# Fitting an antibody Fv to an HPt domain

A histidine flanked by glutamates marks the helical face of this HPt domain-containing protein from Paracoccus, with leucines and arginines nearby. All structures and effects on binding described here come from computer prediction, not laboratory experiment.

Target: MEKVAILEVDEEINVDGRRIGEIVAELGETAAQSLLVSALEHLAEAFRQTMRAAEAGDFAQAVSHLDRLSRLAWQVGLVSLAGVAIDVGRCAETGDMAGFAATLARLSRVVNRSLTEIWDHDLDAEE

Starting Fv: VH: QVQLQESGPGLVAPSQSLSITCTVSGFSLEDYFMNWVRQPPGKGLEWLGMINSFDKSRYNSALKSRLSISKDNSKSQVFLKMNSLHTDDTARYYCARYDGDGLAYWGQGTTVTVSS VL: DIVLTQSPASLSASVGETVTITCRASGNIMDMLAWYQQKQGKSPQLLVYYADELEDGVPSRFSGSGSGTQYSLKINSLQPDDFGSYYCQHSLMYPYTFGGGTKLEIK

The two are predicted to dock like this:
């Protein structure tokens, strides 16, 4: 097996700044941050449930969890995450299994990046 | 089949500590947020706190100094501890599983009476 | 903390009537509201989530509505099994507080 050069891929995460601004204006900065932490915790849970359903071959359940994940992501301005979740669901619904696998891998990276940034920033503030 | 069951001490004296265990089956605690809710006699529901899939606990702001929520994934158990009990802590205590949509599965609850 | 105020606190109605229970939030909860039914001596049961989505198995005579700070649960054509207590709960941010409850009794 040839040694493969490992390239760091910086997955782009787009957040709707207008939506975040609306949340901050409505709730204040501290409450908005708490809302985002809560949303990301629930998104990670929905993602784990998606993965387990997919591994079990239960694509109807996987789509259901993806729908919840995309709705919550959209609500709080995590537009890249919402978009990828929609794409995964579409691939499952249309029988595009290669696309499903590829977009699911992308979803995993976007979720993990989002959680890492929020958890590292907010753990000291929330405890 | 998802099942949740609370087990607690029944009667506890004021100023002592309360410990309740929620034993679950039919799912992995690693995948779900587990919540504690109490209901004093004749009164409404009060959210106490939760432990998430990443082992982080969140608490009711008014009770945070007296509460501890933990879990043991290998035993399928979630634990609630409350210190410095008052008679006002008399209630039925429930554990419930959050499904991302709401608290869809509840235990039957266990009654704890705080009295001298 | 977000405070949820339910009204009315109690309500008497006859089988076949239509009733509406309201839940007002002290701040915008962005449709992250659930409704629960609790029958006497039983654990609560989830009825509605995300303000207007029915939980599987819940009869269509139940419906949720609202946005922002104002939410409602409507029960059309009340059945004997519908009498009990009803609670709203938000999940926008911690703590996930409940409303004070509405007791629905047979007239």
């Amino acid at each position: 097996m040839e040694k493969v050069a490992i390239l760091e891929v910086d997955e782009e995460i787009n957040v709707d700044g207008r939506r975040i601004g609306e949340i901050v204006a409505e709730l204040g900065e501290t409450a908005a941050q708490s809302l985002l932490v809560s949303a990301l915790e629930h998104l990670a849970e929905a993602f784990r449930q998606t993965m387990r359903a997919a591994e079990a071959g239960d694509f109807a359940q996987a789509v259901s969890h993806l729908d919840r994940l995309s709705r919550l992501a959209w609500q709080v301005g995590l537009v890249s995450l919402a978009g990828v979740a929609i794409d995964v669901g579409r691939c499952a619904e249309t029988g595009d299994m290669a696309g499903f696998a590829a977009t699911l891998a992308r979803l995993s990276r976007v979720v993990n990046r989002s959680l890492t940034e929020i958890w590292d920033h907010d753990l000291d503030a929330e405890e | 089949q998802v099942q949740l069951q609370e087990s607690g001490p029944g009667l506890v004296a004021p100023s002592q500590s309360l410990s309740i265990t929620c034993t679950v089956s039919g799912f992995s605690l690693e995948d779900y947020f587990m919540n504690w809710v109490r209901q004093p006699p004749g009164k409404g529901l009060e959210w106490l706190g939760m432990i998430n899939s990443f082992d982080k606990s969140r608490y009711n702001s008014a009770l945070k100094s007296r509460l501890s929520i933990s879990k043991d994934n290998s035993k399928s158990q979630v634990f609630l501890k409350m210190n410095s009990l008052h008679t006002d802590d008399t209630a039925r205590y429930y554990c419930a599983r959050y499904d991302g949509d709401g608290l869809a599965y509840w235990g039957q609850g266990t009654t704890v009476t705080v009295s001298s | 903390d977000i405070v949820l105020t339910q009204s009315p606190a109690s309500l008497s109605a006859s089988v076949g009537e239509t009733v509406t229970i309201t839940c007002r939030a002290s701040g915008n909860i962005m449709d992250m509201l659930a409704w629960y039914q609790q029958k006497q001596g039983k654990s609560p049961q989830l009825l509605v989530y995300y303000a207007d989505e029915l939980e599987d198995g819940v009869p269509s005579r139940f419906s949720g509505s609202g946005s922002g700070t104002q939410y409602s649960l409507k029960i059309n054509s009340l059945q004997p099994d519908d009498f009990g207590s009803y609670y709203c709960q938000h999940s926008l941010m911690y703590p996930y507080t409940f409303g004070g409850g509405t007791k629905l009794e047979i007239k």

Binder residues are marked VH or VL and numbered sequentially along each chain; unmarked residues are the target's. Each mutant is compared with the parent sequence, the best design so far.

## VH phenylalanine 33 to isoleucine, VH asparagine 52 to arginine

How do these CDR-H1 and CDR-H2 replacements fare? The mutant ranks far lower. VH Phe33 lies against Glu41, His42 and Glu45, and VH Asn52 hydrogen-bonds to Glu41. The mutant cannot be placed reliably. Arginine complements glutamate in charge but may be too long here.

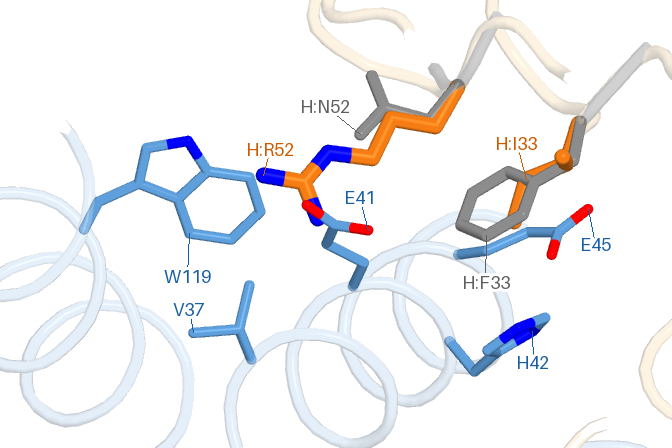
VH Ile33 and VH Arg52 on the parent's pose near Glu41, His42 and Glu45, with old side chains gray, new ones orange and target residues blue. Dashes in these pictures mark polar contacts in a single prediction; the text goes by what most predictions agree on, which may be fewer bonds.

## VH phenylalanine 54 to tryptophan, VH aspartate 101 to phenylalanine

What comes of added aromatic bulk? The rank is about the same. VH Trp54 exchanges Trp119 for Glu41 and Leu115. VH Phe101 gives up a salt bridge to Arg68 but packs against it, His42 and Leu72. Gains and losses may cancel.

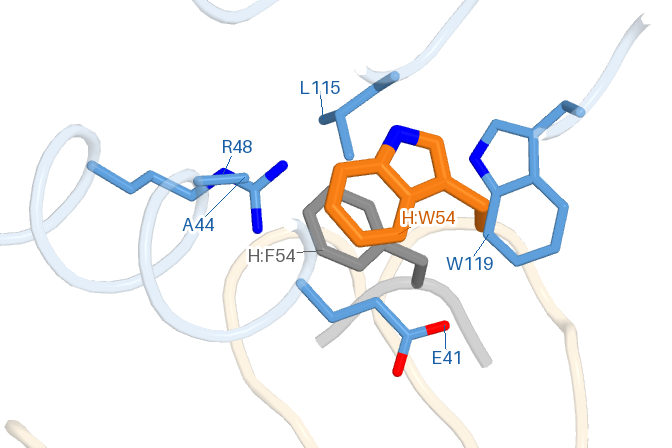
VH phenylalanine 54 to tryptophan, beside Glu41, Ala44, Leu115 and Trp119.

## VH phenylalanine 33 to valine, VL methionine 93 to valine

And two valines? Predicted binding is essentially unchanged. VH Val33 retains only Glu45, while VL Val93 in CDR-L3 keeps Leu35 but loses Ala31. A new salt bridge from VL Asp31 to Arg71 may help compensate.

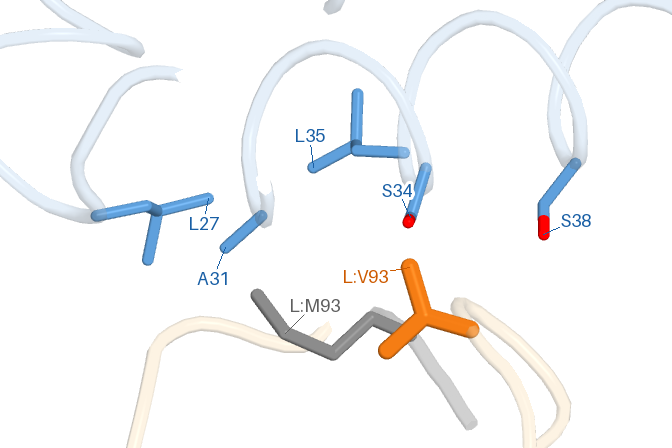
VL methionine 93 to valine, near Ala31 and Leu35.

## VH phenylalanine 33 to tryptophan, VH arginine 58 to histidine

What do new rings in CDR-H1 and CDR-H2 do? This mutant ranks higher and becomes the parent sequence. VH Trp33 covers Glu41, His42 and Glu45 as phenylalanine did, perhaps more fully. VH His58 hydrogen-bonds to Glu41 in place of a salt bridge, and VH Ser53 gains hydrogen bonds to Glu45 and Arg48. Either replacement could be responsible.

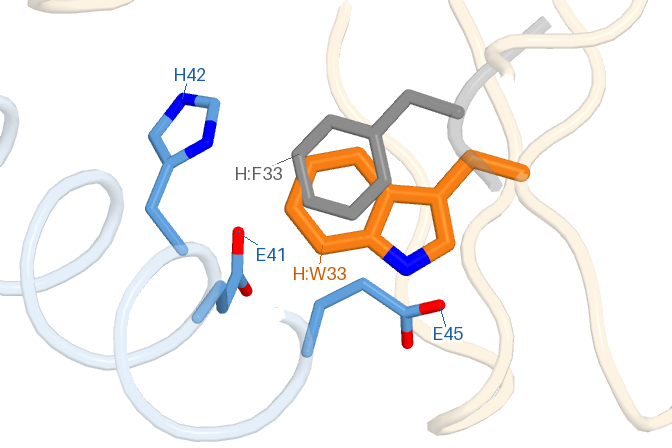
VH phenylalanine 33 to tryptophan, against Glu41, His42 and Glu45.

## VH tryptophan 33 to phenylalanine, VH tyrosine 98 to serine, VL methionine 30 to leucine, VL serine 91 to threonine

How does this combination compare? It scores below the parent sequence. VH Phe33 and VL Thr91 preserve their contacts, but VH Ser98 loses tyrosine's packing on His42, and VL Leu30 only brushes Gln75. Uncovering the histidine is a plausible cost.

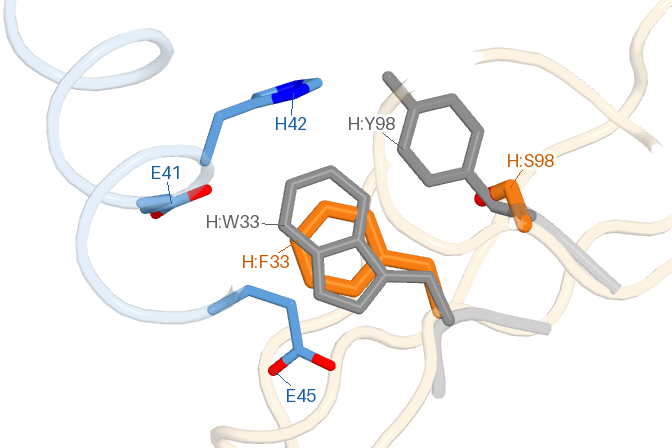
VH tryptophan 33 to phenylalanine and VH tyrosine 98 to serine, overlaid on the mutant's pose near Glu41, His42 and Glu45.

## VH tryptophan 33 to phenylalanine, VH asparagine 52 to arginine, VL methionines 30 and 93 to leucine

Where does this set land? Far lower, with no dependable pose. The parent's VL methionines touch Gln75 and Leu35, and leucine is a mild substitute. Suspicion falls on VH Arg52, since both mutants carrying it lose their pose.

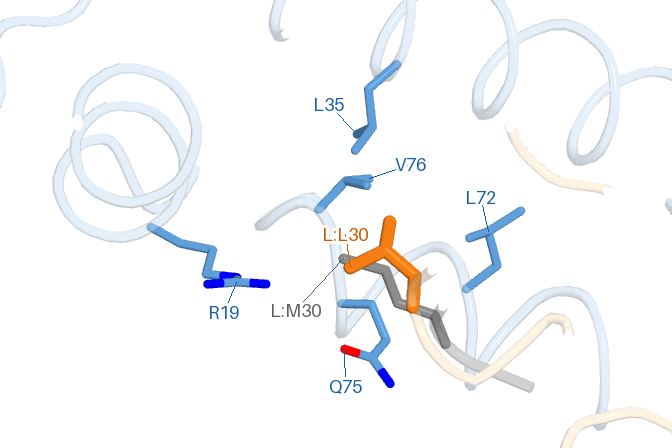
VL methionine 30 to leucine, near Leu35, Leu72 and Gln75.

## VH phenylalanine 54 to serine, VL methionine 30 to leucine, VL glutamate 53 to arginine, VL methionine 93 to isoleucine

What happens when CDR-H2 and every VL loop change? Predicted binding is stronger, and all four replacements enter the parent sequence. VL Arg53 forms a salt bridge with Asp67, where glutamate had no steady partner, despite the like charge of nearby Arg71. VL Leu30 now reaches Leu35 and Leu72 as well as Gln75, VL Ile93 stays on Leu35, and VL Asp31 pairs with Arg71. VH Ser54 gives up packing on Glu41 and Ala44. Better charge matching and hydrophobic fit may both contribute, though VL Leu30 also appeared in lower-ranking mutants.

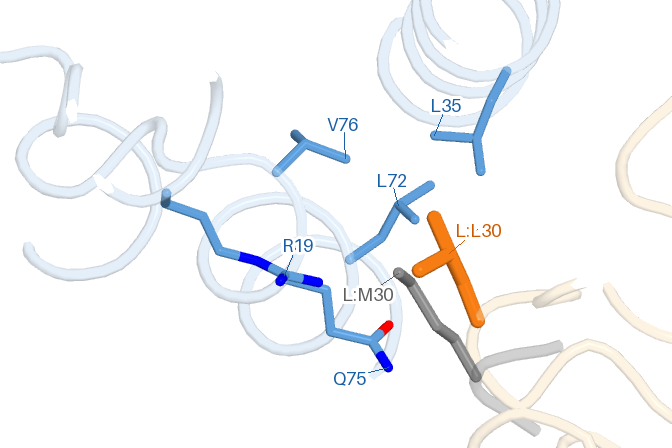
VL methionine 30 to leucine, among Leu35, Leu72 and Gln75.

## VH tyrosine 32 to phenylalanine, VH tyrosine 98 to lysine, VL tyrosine 50 to aspartate, VL leucine 92 to aspartate

What follows from adding several charges? The mutant is far inferior by the score. VL Tyr50 packs on Arg68 and Arg71 and hydrogen-bonds to Arg71, Leu72 and Gln75; aspartate hardly reaches the arginines. VL Asp92 loses Leu35, and VH Lys98 trades packing on His42 for a hydrogen bond. VH Phe32 settles against Arg52, apparently too little to offset the lost packing.

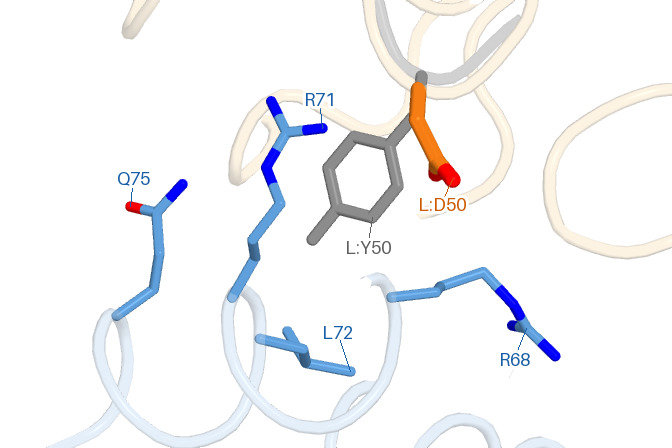
VL tyrosine 50 to aspartate, facing Arg68, Arg71, Leu72 and Gln75.

## VH aspartate 31 to histidine, VH tryptophan 33 to phenylalanine, VL methionine 32 to glutamate, VL isoleucine 93 to arginine

How does redistributing charge turn out? The design ranks lower, and its pose shifts. VH His31 loses the salt bridge to Arg52. VL Glu32 pairs with Arg68 but abandons His42 and Leu72, while VH Phe33 and VL Arg93 keep their predecessors' partners. The new ion pair seems not to repay the losses.

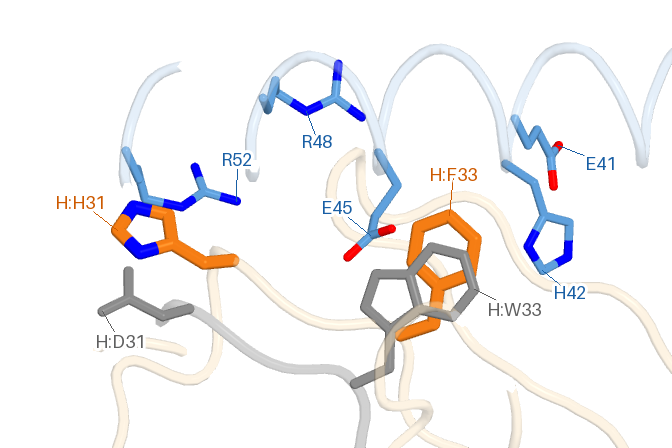
VH aspartate 31 to histidine and VH tryptophan 33 to phenylalanine, with Glu41, His42, Glu45, Arg48 and Arg52.

## VH aspartate 101 to glutamate, VL asparagine 28 to arginine

What about longer side chains in CDR-H3 and CDR-L1? Predicted binding is weaker. VH Glu101 leaves Arg68 for Ser64 and His65, while VL Arg28 gains a salt bridge to Glu26. Losing the Arg68 bridge was tolerated with phenylalanine, so VL Tyr50's loosened hold on Arg71 and Gln75 may matter too.

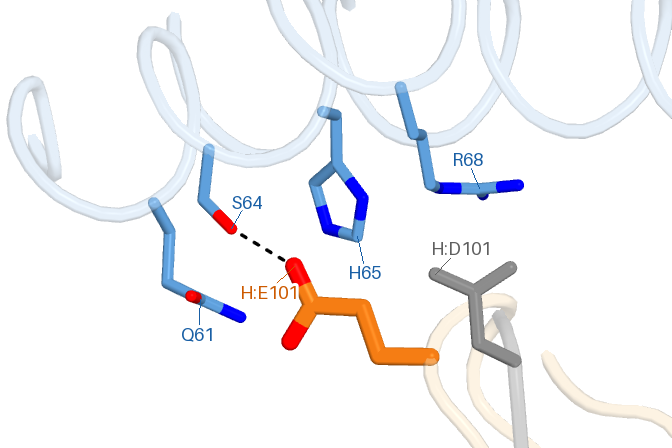
VH aspartate 101 to glutamate, near Ser64, His65 and Arg68.

## VH tryptophan 33 to phenylalanine, VH glycine 100 to asparagine, VL tyrosine 50 to lysine, VL aspartate 52 to threonine

How do these VH and CDR-L2 replacements combine? They score far below the parent sequence, without a trustworthy pose. VL Lys50 brings positive charge where tyrosine met Arg68 and Arg71, and VL Thr52 removes an acid paired with Arg71. Repulsion is plausible, as is crowding where VH Gly100 grazed Arg68.

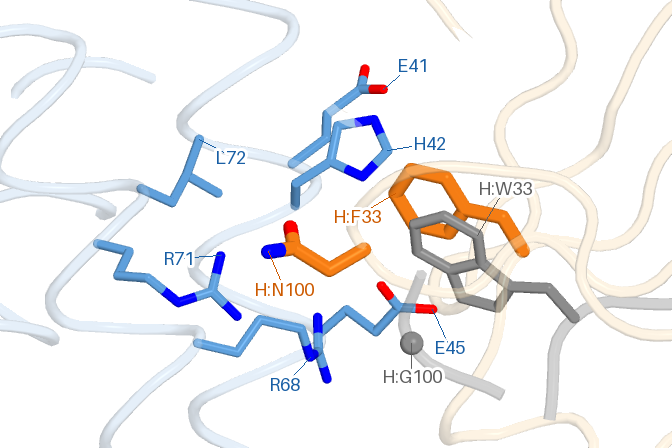
VH tryptophan 33 to phenylalanine and VH glycine 100 to asparagine, with His42, Glu45 and Arg68.

## VH tryptophan 33 to phenylalanine, VL leucine 30 to phenylalanine, VL aspartate 31 to glycine, VL isoleucine 93 to leucine

What does reshaping CDR-L1 within this set bring? A far lower rank. VL Gly31 forfeits the salt bridge to Arg71 and hydrogen bond to Gln75, and VL Tyr50 loses hydrogen bonds to both. VL Phe30 exchanges Leu72 for Arg19 and Ile23, while the other replacements keep their packing. The thinned polar network is a likely cause.

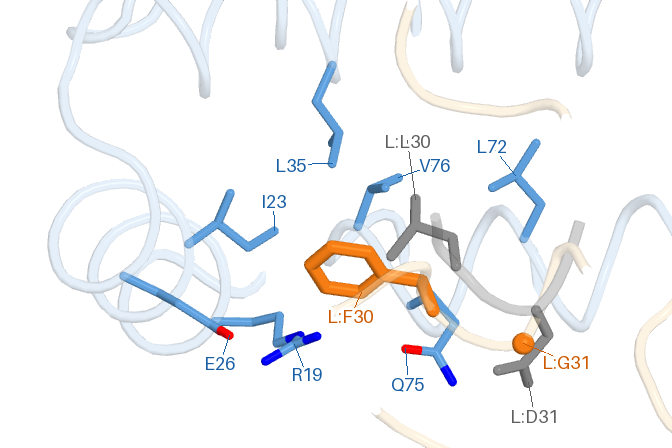
VL leucine 30 to phenylalanine and VL aspartate 31 to glycine, near Arg19, Ile23, Leu72 and Gln75.

## VH aspartate 31 to glutamine, VL leucine 30 to histidine, VL serine 91 to histidine, VL leucine 92 to tryptophan

How do an amide and three rings fare? Predicted binding is much weaker, and the pose is uncertain. Glutamine removes the charge facing Arg52. The rings may crowd the surface where the VL leucines met Leu35 and the VL Ser91 backbone bonded to His42.

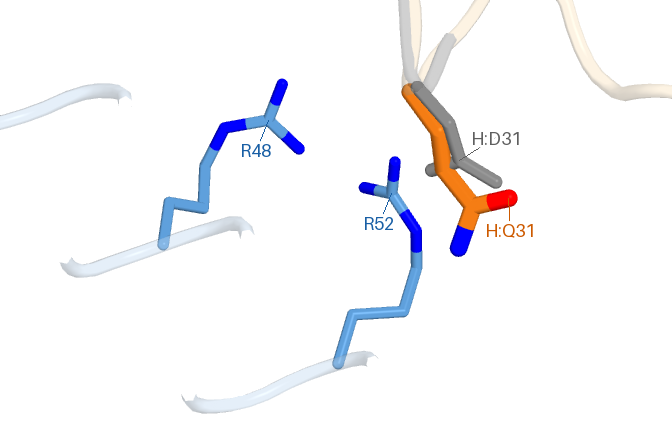
VH aspartate 31 to glutamine on the parent's pose, near Arg48 and Arg52.

## VL leucine 92 to isoleucine, VL isoleucine 93 to aspartate

What if only CDR-L3 changes? The mutant scores about level and is not carried forward. VL Ile92 keeps Leu35 and the backbone hydrogen bond to Ser38. VL Asp93 leaves Leu35 and hydrogen-bonds to Ser34, suggesting that this position can serve either a polar or a nonpolar partner.

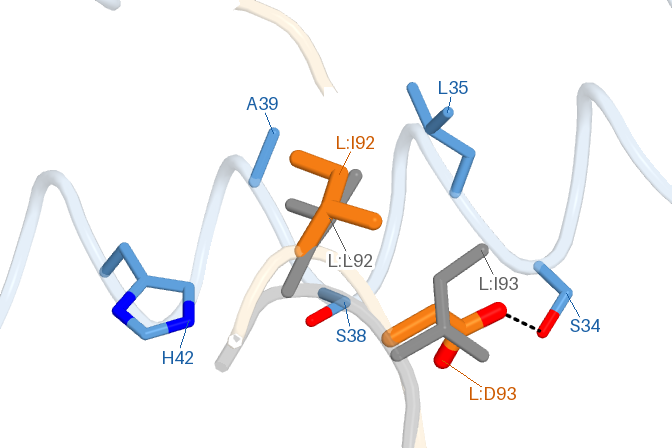
VL leucine 92 to isoleucine and VL isoleucine 93 to aspartate, beside Ser34, Leu35 and Ser38.

## VH tyrosine 32 to tryptophan, VH tryptophan 33 to asparagine

What comes of moving the tryptophan along CDR-H1? The result ranks far lower. VH Trp32 packs on Arg52, but VH Asn33 merely grazes Glu45, and VH Asn52 loses Glu41. Since valine was tolerated at VH position 33 in an earlier parent, polarity may matter as well as size.

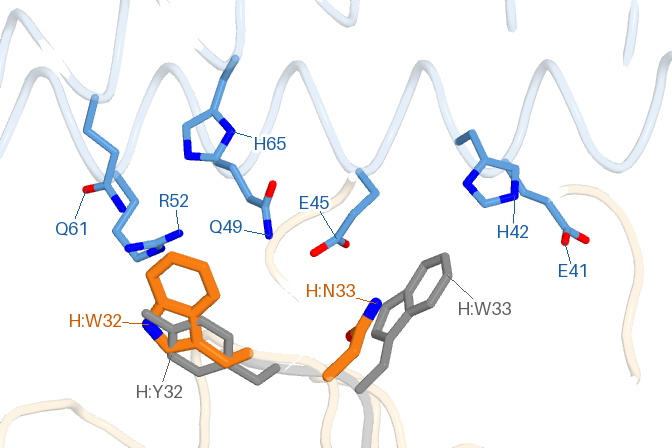
VH tyrosine 32 to tryptophan and VH tryptophan 33 to asparagine, with Glu41, His42, Glu45 and Arg52.

## VH aspartate 31 to tyrosine, VL serine 91 to threonine

How does this pairing compare? It is inferior by the score. VH Tyr31 still packs on Arg52 but cannot form the salt bridge. VL Thr91 keeps its backbone bond to His42, while VL Tyr50 loses contacts with Arg71 and Gln75. Either replacement could be costly.

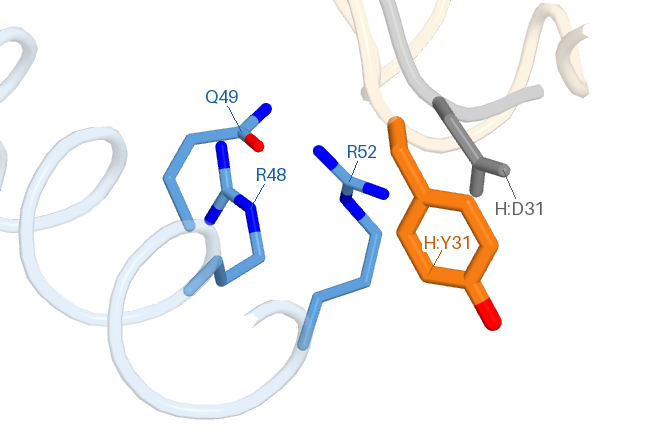
VH aspartate 31 to tyrosine, near Arg48, Gln49 and Arg52.

## What the predictions favor

The best design ranks far higher than the start and has a confidently modelled interface. It carries VH Trp33, VH Ser54, VH His58, VL Leu30, VL Arg53 and VL Ile93.

Final Fv: VH: QVQLQESGPGLVAPSQSLSITCTVSGFSLEDYWMNWVRQPPGKGLEWLGMINSSDKSHYNSALKSRLSISKDNSKSQVFLKMNSLHTDDTARYYCARYDGDGLAYWGQGTTVTVSS VL: DIVLTQSPASLSASVGETVTITCRASGNILDMLAWYQQKQGKSPQLLVYYADRLEDGVPSRFSGSGSGTQYSLKINSLQPDDFGSYYCQHSLIYPYTFGGGTKLEIK

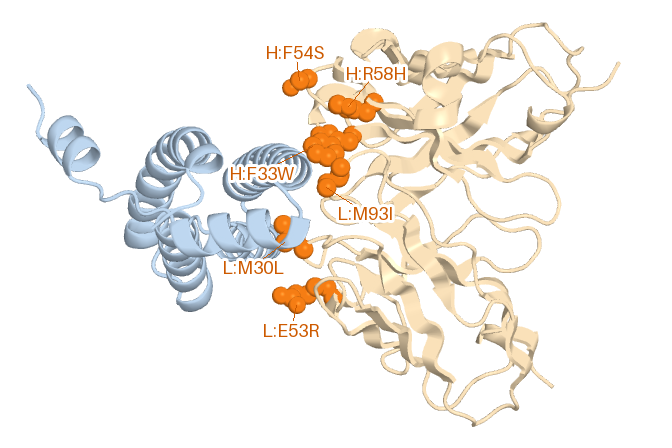
The final complex, with the target pale blue, the binder pale orange and changed side chains as orange spheres.

The predictions favor aromatic cover around His42 from VH Trp33 and VH Tyr98, with hydrogen bonds from VL Tyr96 and the VL Ser91 backbone. Glu41 takes neutral hydrogen-bonding partners, VH Asn52 and VL Tyr94. Leu35 and Leu72 suit medium-sized hydrophobic side chains at VL positions 30, 32 and 92, while VL position 93 appears more flexible.

Around this core, charges are matched: VH Asp31 with Arg52, VH Asp101 with Arg68, VL Asp31 and VL Asp52 with Arg71, and VL Arg53 with Asp67. VL Tyr50 adds a ring against Arg68 and Arg71 and a hydrogen bond to Gln75.

Although replacements always came in groups, the predictions argue against arginine at VH position 52, a small polar residue at VH position 33, removing either chain's Asp31, enlarging VL Ser91, and replacing VH Tyr98 or VL Tyr50 with small or charged side chains.